# Mutating a nanobody against a Planctomycetia glutaredoxin family protein

The target is a glutaredoxin family protein from Planctomycetia, or possibly one domain of it: MNAHRSAIVYTRQGCHLCEEAEALLRGHGFRIEAVDIDCDRELQDRYGRCVPVVVIGGRERFRGRIDPILLRRLIAGLGL

The starting binder is a nanobody (VHH): QVQLVESGGGLVQPGRSLRLSCAASGYTIRLPRMAWYRQAPGKQRELVASIYLNTPRDYADSVKGRFTISRDNGKNTVYLQMNSLKPEDTAVYYCNVPIENYWGQGTQVTVSS

Predicted starting complex, target first:
């Protein structure tokens, strides 16, 4: 079991919800790899209307605003 | 459950080529970064090559011009093309997803006369 807190966050420039999501995740000790979707056509097509998209443990967990209660429950459920 | 599975290793003579593959399964997203590392007996694990999306980013100095990292468009399968193999390339080669610190089981490459 990997106990490290890490997240991939698909984001775009000027996205306030993306900034809020990253701040919340960092507040829970996550290392974040932020991926600018506008640097890749496939990512634009896939995520262009729904950033931020948050991936934890290889699976998409959140889109848009992150509910802090759900994040805490996810962390506990994953043993992080 | 995410998995990284390396394949393509083997025993080859110096000067020959091998192509390693790494399939990353259990991901519902396109991984932004993937990498190859290697570890020879008695040595520290070292970065061989890395890729961000479809763009190679790093190569160890000892493999530049001989090895090429690549990936399938939009997929989580990466390759390491290893040309002009030398005995010094003998190692276990590992696939890695750096942000999550996930590693495969490794594939042995042995270059010997």
């Amino acid at each position: 079991m990997n106990a490290h807190r890490s997240a991939i966050v698909y984001t775009r420039q000027g996205c306030h919800l993306c900034e809020e999501a990253e701040a919340l995740l960092r507040g829970h000790g996550f290392r974040i790899e932020a991926v600018d979707i506008d640097c890749d056509r496939e990512l634009q097509d896939r995520y262009g209307r729904c950033v931020p998209v948050v991936v934890i443990g290889g699976r998409e967990r959140f889109r848009g605003r992150i509910d802090p209660i759900l994040l805490r429950r996810l962390i506990a459920g994953l043993g992080l | 459950q995410v998995q990284l599975v390396e394949s393509g290793g083997g025993l080859v003579q110096p000067g020959r080529s091998l192509r390693l593959s790494c399939a990353a399964s259990g991901y519902t997203i396109r991984l932004p970064r993937m990498a190859w590392y290697r570890q020879a007996p008695g040595k520290q694990r070292e970065l061989v090559a890395s890729i961000y999306l479809n763009t190679p980013r790093d190569y160890a100095d000892s493999v530049k011009g001989r090895f090429t990292i690549s990936r399938d468009n939009g997929k989580n399968t990466v390759y390491l093309q290893m040309n002009s193999l030398k005995p010094e390339d003998t190692a276990v080669y590992y696939c890695n997803v750096p942000i999550e610190n996930y590693w495969g089981q490794g594939t042995q490459v042995t270059v010997s006369s």

Residues are numbered sequentially along each chain, not by an antibody scheme. All structures and binding effects here are computed, not measured.

The site spans strands, a helix and loops. The binder's CDR1 lies across hydrophobic target residues Ile8, Tyr10, Val35 and Val55, reaching the acidic pair Asp40 and Glu42 and the loop at Gly58. CDR2 meets target Asp40 and Leu43, while CDR3 sits against target Ser6, Ile8, Arg31 and Glu33. Each step mutates the running best, initially the starting design.

## Step 1: p.Glu100Asp

Binder Glu100, in CDR3, hydrogen-bonds to the backbone of target Gly58. Shortening it to aspartate yields a binder predicted to grip the target more firmly than the running best.

Asp100 bonds to target Ser6 instead, and binder Pro98 gains a backbone hydrogen bond to target Arg31. The shorter side chain may seat CDR3 better against the strands. This mutation is carried forward.

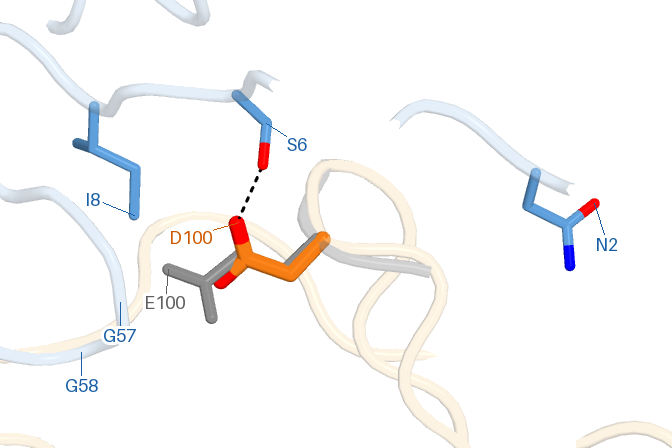
The p.Glu100Asp mutation, with the old side chain gray, the new one orange, and target residues including Ser6 and Gly58 blue. The close-ups each come from a single predicted structure, whose polar contacts are dashed; only those that persist from model to model count as bonds in the text.

## Step 2: p.Asn54Arg

Arginine replaces binder Asn54, a CDR2 residue with no consistent target contact. The predicted effect on binding is about neutral, so the running best stays.

Arg54 forms salt bridges with target Asp40 and Glu42. Binder Arg30 already pairs with both, so a second positive charge may add little.

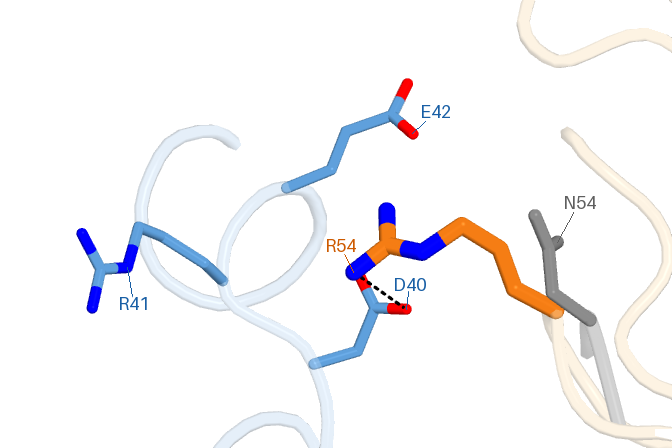
The p.Asn54Arg mutation beside target Asp40, Arg41 and Glu42.

## Step 3: p.Pro32Ala and p.Ile99Leu

Binder Pro32, in CDR1, rests on target Ile8, Glu33 and Val35. Binder Ile99, in CDR3, nestles among target Ser6, Ile8, Arg31, Ile32 and Glu33, with backbone hydrogen bonds to Ser6 and Arg31. After both mutations, the binder is expected to bind far more loosely.

No reliable binding pose emerges. Both side chains remain hydrophobic, which suggests that shape matters, although their effects cannot be separated.

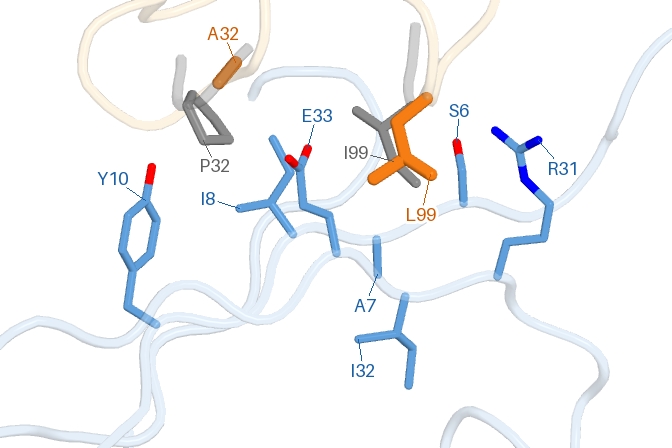
The p.Pro32Ala and p.Ile99Leu mutations overlaid on the earlier pose, near target Ile8, Arg31 and Glu33.

## Step 4: p.Arg30Lys and p.Ile99Asn

Binder Arg30, in CDR1, pairs with target Asp40 and Glu42, and its backbone bonds to target Tyr10. Binder Ile99 lies against the target's strands. The double variant should, by prediction, bind far less tightly than the running best.

Its placement is uncertain. Lysine preserves the charge, so polar asparagine near target Ile8 is the likelier, though unproven, cause.

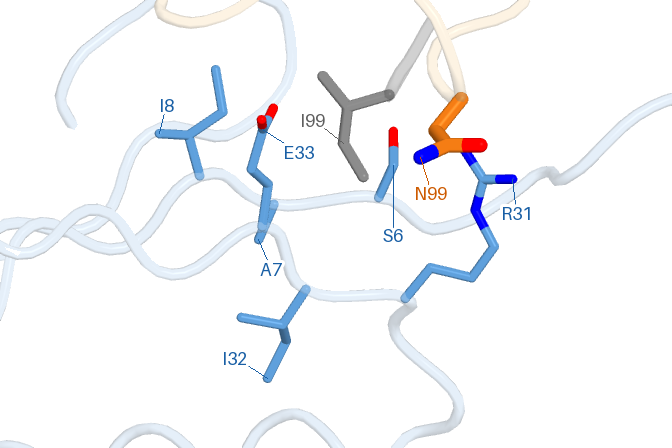
The p.Ile99Asn mutation overlaid on the earlier pose, near target Ser6, Ile8 and Ile32.

## Step 5: p.Arg30Pro

Proline now replaces binder Arg30, the partner of target Asp40 and Glu42. This yields a binder modelled to grip about as firmly as the running best, which stays.

Pro30 keeps the backbone bond to target Tyr10 and leans on target Arg46. The salt bridges disappear, as does the bond from binder Pro98 to target Arg31. New packing and a stiffer loop may offset those losses.

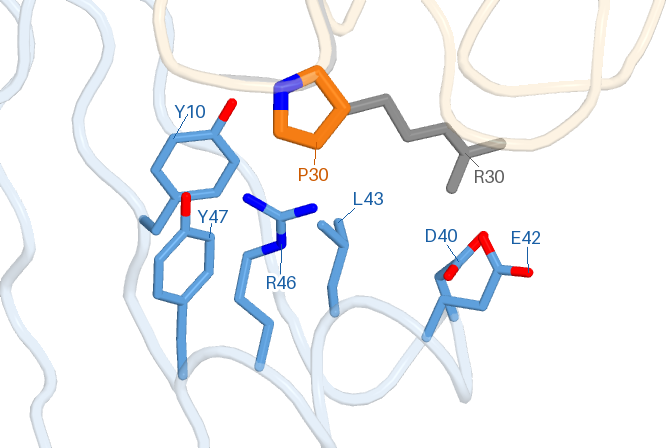
The p.Arg30Pro mutation among target Tyr10, Asp40, Glu42 and Arg46.

## Step 6: p.Tyr27Ser and p.Pro32Phe

Binder Tyr27, in CDR1, covers target Gly58, while binder Pro32 sits on target Ile8, Glu33 and Val35. Together, the mutations are predicted to be strongly unfavorable.

The complex cannot be modelled with confidence. Phenylalanine may crowd the strands, serine may leave Gly58 uncovered, or both.

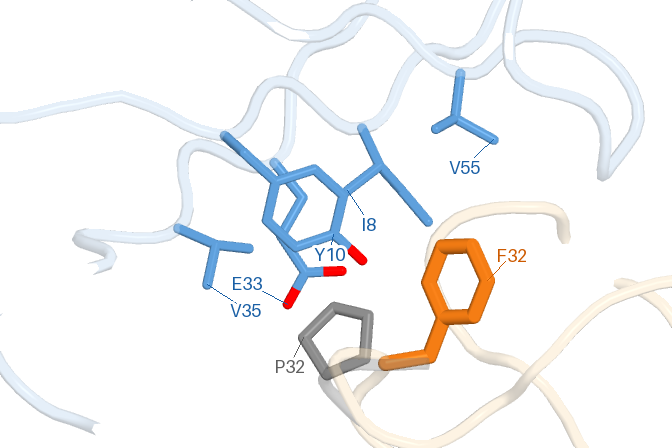
The p.Pro32Phe mutation overlaid on the earlier pose, near target Ile8, Tyr10 and Val35.

## Step 7: p.Leu31Phe and p.Ile99Val

Binder Leu31, in CDR1, only grazes target Ile8, against which binder Ile99 packs. After enlarging the first and trimming the second, the binder is expected to bind much more loosely.

No dependable pose is available to explain this. Added bulk at position 31 and lost packing at position 99 are both plausible causes.

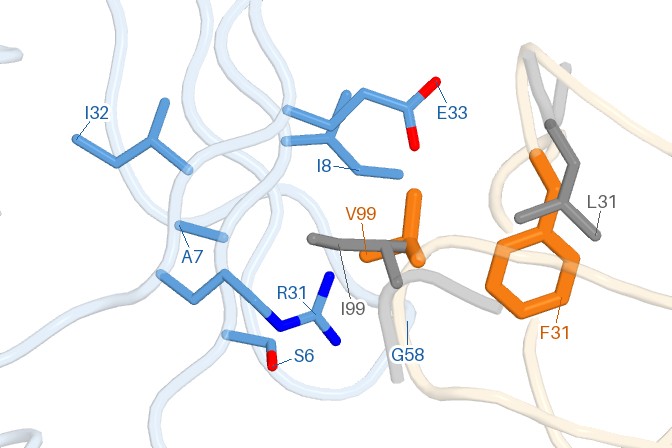
The p.Leu31Phe and p.Ile99Val mutations near target Ser6, Ile8 and Gly58.

## Step 8: p.Arg30Pro and p.Asn54Arg

Binder Arg30 holds the target's acidic pair, while binder Asn54 has no steady partner. Each mutation is about neutral alone. The combined variant is predicted to bind more tightly than the running best.

Pro30 keeps the backbone bond to target Tyr10 and packs against target Arg46, while Arg54 forms a salt bridge with target Glu42. Arg54 probably takes over the charge pairing, letting proline contribute without that cost. Both are carried forward.

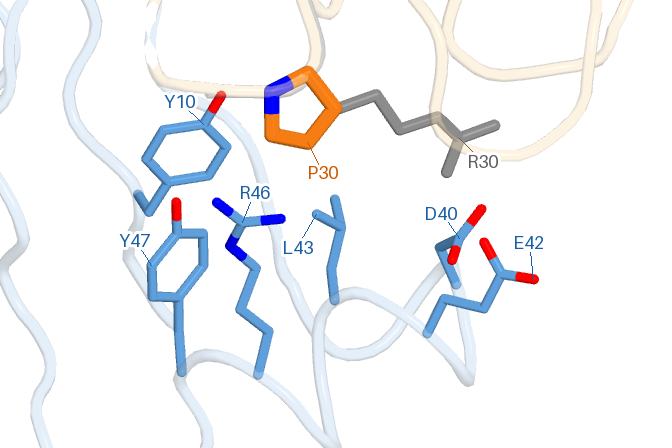
The p.Arg30Pro mutation with target Tyr10, Glu42, Leu43 and Arg46.

## Step 9: p.Thr28Asn and p.Asp100Glu

Binder Thr28, in CDR1, bonds to the backbone of target Gly58 through both its side chain and backbone, and its backbone also bonds to target Arg46. Binder Asp100 bonds to target Ser6. Mutating both yields a binder computed to grip less firmly.

Asn28 retains only the backbone bond with Gly58, while Glu100 still reaches Ser6. The lost bonds may matter, but so may undoing step 1.

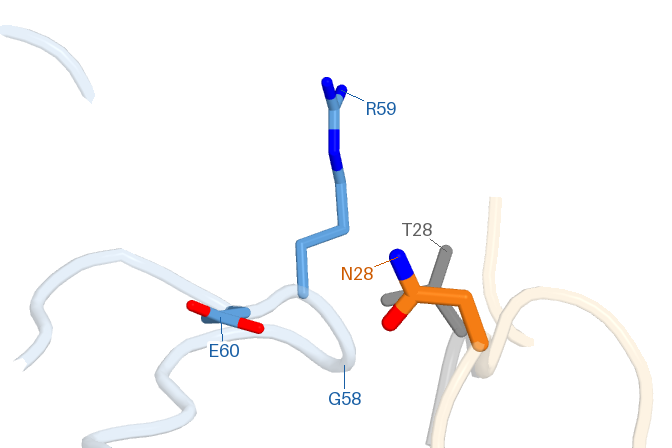
The p.Thr28Asn mutation beside target Gly58, Arg59 and Glu60.

## Step 10: p.Asp100Thr

Binder Asp100, the partner of target Ser6, becomes threonine. The computed effect on binding is strongly unfavorable.

Thr100 merely brushes target Ser6 and Arg31. A branched, neutral side chain apparently cannot stand in for the hydrogen-bonding carboxylate.

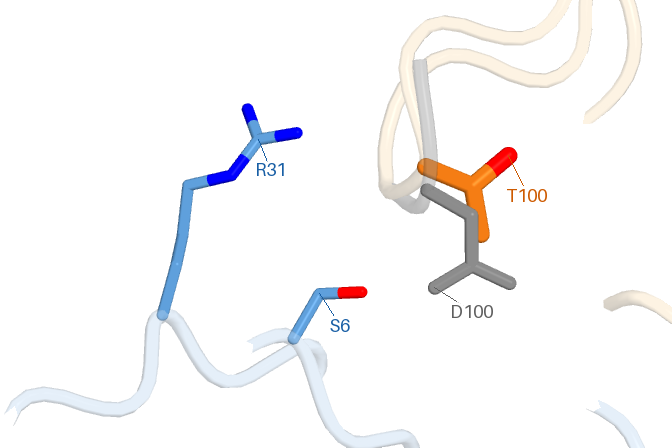
The p.Asp100Thr mutation beside target Ser6 and Arg31.

## Step 11: p.Tyr27Gln and p.Pro32Thr

Polar residues replace binder Tyr27, over target Gly58, and binder Pro32, over target Ile8, Glu33 and Val35. Afterward, the binder is predicted to bind far more loosely.

It settles into no trustworthy pose. Losing the packing of either ring could be responsible.

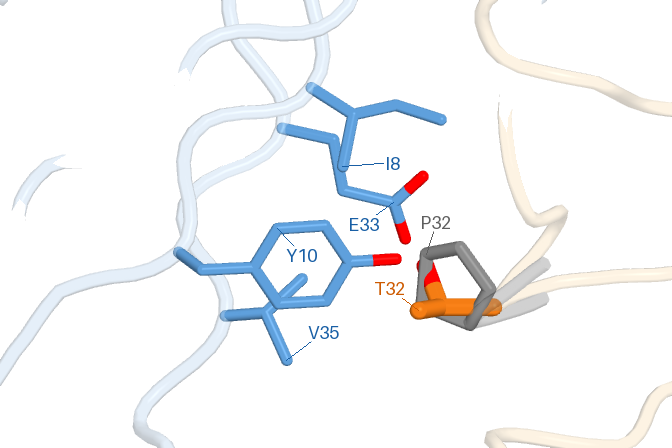
The p.Pro32Thr mutation overlaid on the earlier pose, near target Ile8, Glu33 and Val35.

## Step 12: p.Tyr27Ile and p.Tyr52Val

Binder Tyr27 rests on target Gly58, and binder Tyr52, in CDR2, skims the target strand from Glu33 to Asp36. The variant is expected to bind far less tightly than the running best.

Ile27 hardly reaches Gly58, and Val52 makes no lasting contact. Branched side chains may cover these surfaces less well than flat rings, though neither mutation is isolated.

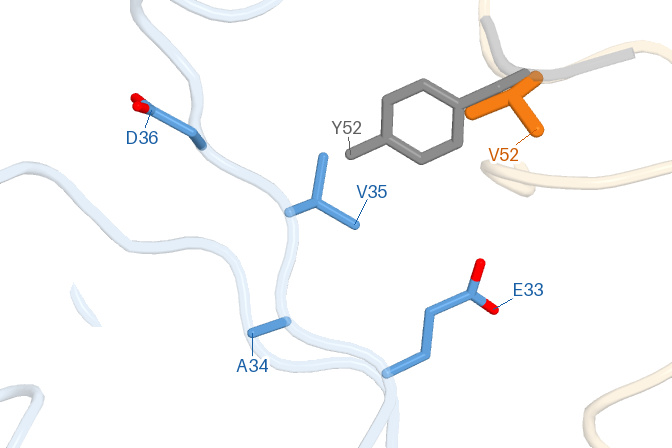
The p.Tyr52Val mutation alongside target Glu33, Ala34, Val35 and Asp36.

## Step 13: p.Ile99Lys

Binder Ile99 fits among target Ser6, Ile8, Arg31, Ile32 and Glu33. Lysine here yields a binder predicted to grip far less firmly.

This mutation alone leaves the pose uncertain. A long, charged side chain probably suits this snug, partly hydrophobic spot poorly, despite nearby target Glu33.

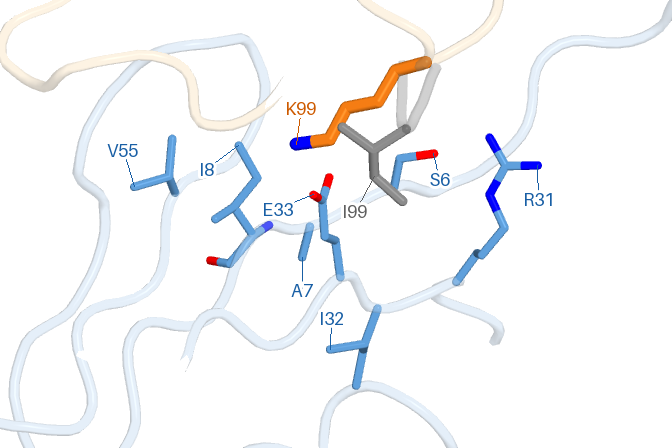
The p.Ile99Lys mutation among target Ile8, Arg31, Ile32 and Glu33.

## Step 14: p.Tyr27Thr and p.Arg54Gly

Binder Tyr27 covers target Gly58, and binder Arg54 pairs with target Glu42. The predicted effect of replacing both is unfavorable.

Thr27 bonds to the Gly58 backbone, but Gly54 has no steady contact. Binder Thr28 loses its backbone bond with Gly58, and binder Asp100 its bond to target Ser6. New packing, of binder Pro30 on target Leu43 and binder Leu53 on target Val35, apparently cannot compensate.

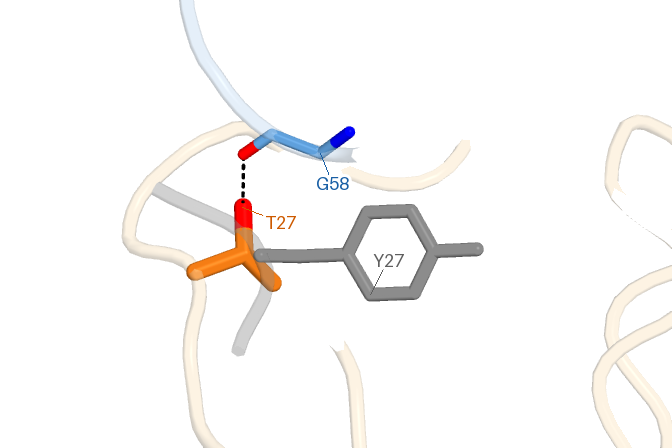
The p.Tyr27Thr mutation beside target Gly58.

## Step 15: p.Tyr27Gln and p.Tyr52Ser

Binder Tyr27 lies on target Gly58, while binder Tyr52 lightly touches target Glu33 through Asp36. After both mutations, the binder is expected to bind much more loosely.

No convincing pose results. As in step 12, one or both aromatic rings may help position the loops.

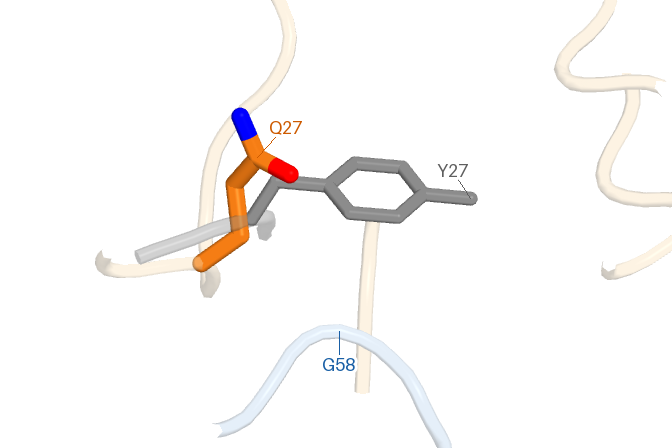
The p.Tyr27Gln mutation beside target Gly58.

## Step 16: p.Ile29Val and p.Leu31Ile

In CDR1, binder Ile29 presses on target Val55, and binder Leu31 grazes target Ile8. The variant should, by prediction, bind more tightly than the running best.

Val29 contacts both target Tyr10 and Val55, while Ile31 has no steady partner. The smaller valine may seat the loop better, although Ile31 could help indirectly. Both are carried forward.

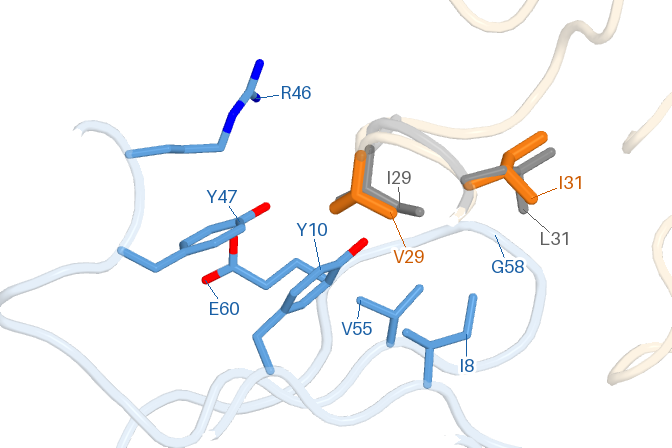
The p.Ile29Val and p.Leu31Ile mutations near target Ile8, Tyr10 and Val55.

## Step 17: p.Tyr27Leu and p.Pro32Met

Flexible hydrophobic residues replace binder Tyr27, on target Gly58, and binder Pro32, on target Ile8, Glu33 and Val35. The modelled effect on binding is strongly unfavorable.

The binder cannot be placed reliably. Hydrophobicity alone seems insufficient at one or both positions.

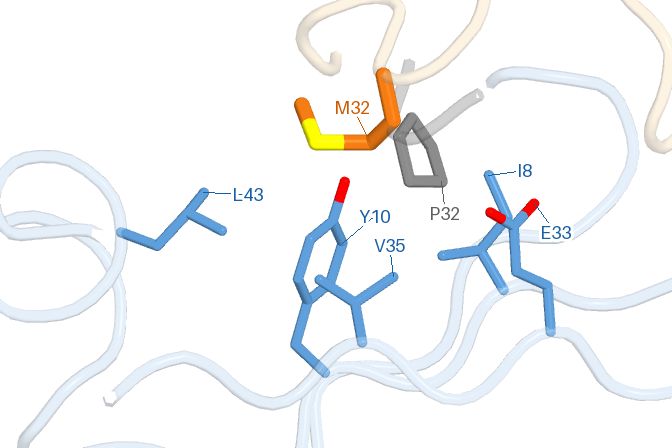
The p.Pro32Met mutation near target Ile8, Tyr10, Glu33 and Val35.

## The resulting design and what the target wants

The best design overall carries p.Ile29Val, p.Arg30Pro, p.Leu31Ile, p.Asn54Arg and p.Glu100Asp: QVQLVESGGGLVQPGRSLRLSCAASGYTVPIPRMAWYRQAPGKQRELVASIYLRTPRDYADSVKGRFTISRDNGKNTVYLQMNSLKPEDTAVYYCNVPIDNYWGQGTQVTVSS

It is predicted to bind far better than the starting nanobody, with a confidently modelled interface.

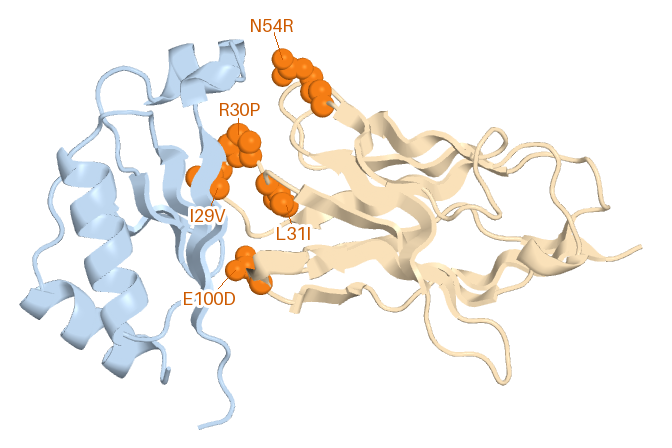
The final complex, with the target pale blue, the binder pale orange, and side chains that differ from the start as orange spheres.

The predictions favor compact hydrophobic side chains over the target's strands: binder Val29 on target Tyr10 and Val55, binder Pro32 on target Ile8 and Val35, and binder Ile99 on target Ile8 and Ile32. Near the helix, they favor binder Pro30 against target Leu43 and Arg46, combined with binder Arg54 facing target Asp40 and Glu42. Aspartate is preferred at binder position 100, where it bonds to target Ser6.

Binder Tyr27 and Thr28 hold the target's Gly58 loop through ring packing and hydrogen bonding. Binder Arg33 pairs with target Glu33 and binder Leu53 meets target Leu43, though neither is tested by mutation.

The clearest things to avoid are lysine at binder position 99 and threonine at position 100, each predicted to be very costly alone. Every variant replacing binder Tyr27, Pro32 or Tyr52 also fares worse, so the predictions favor keeping those rings, though that evidence comes entirely from paired mutations.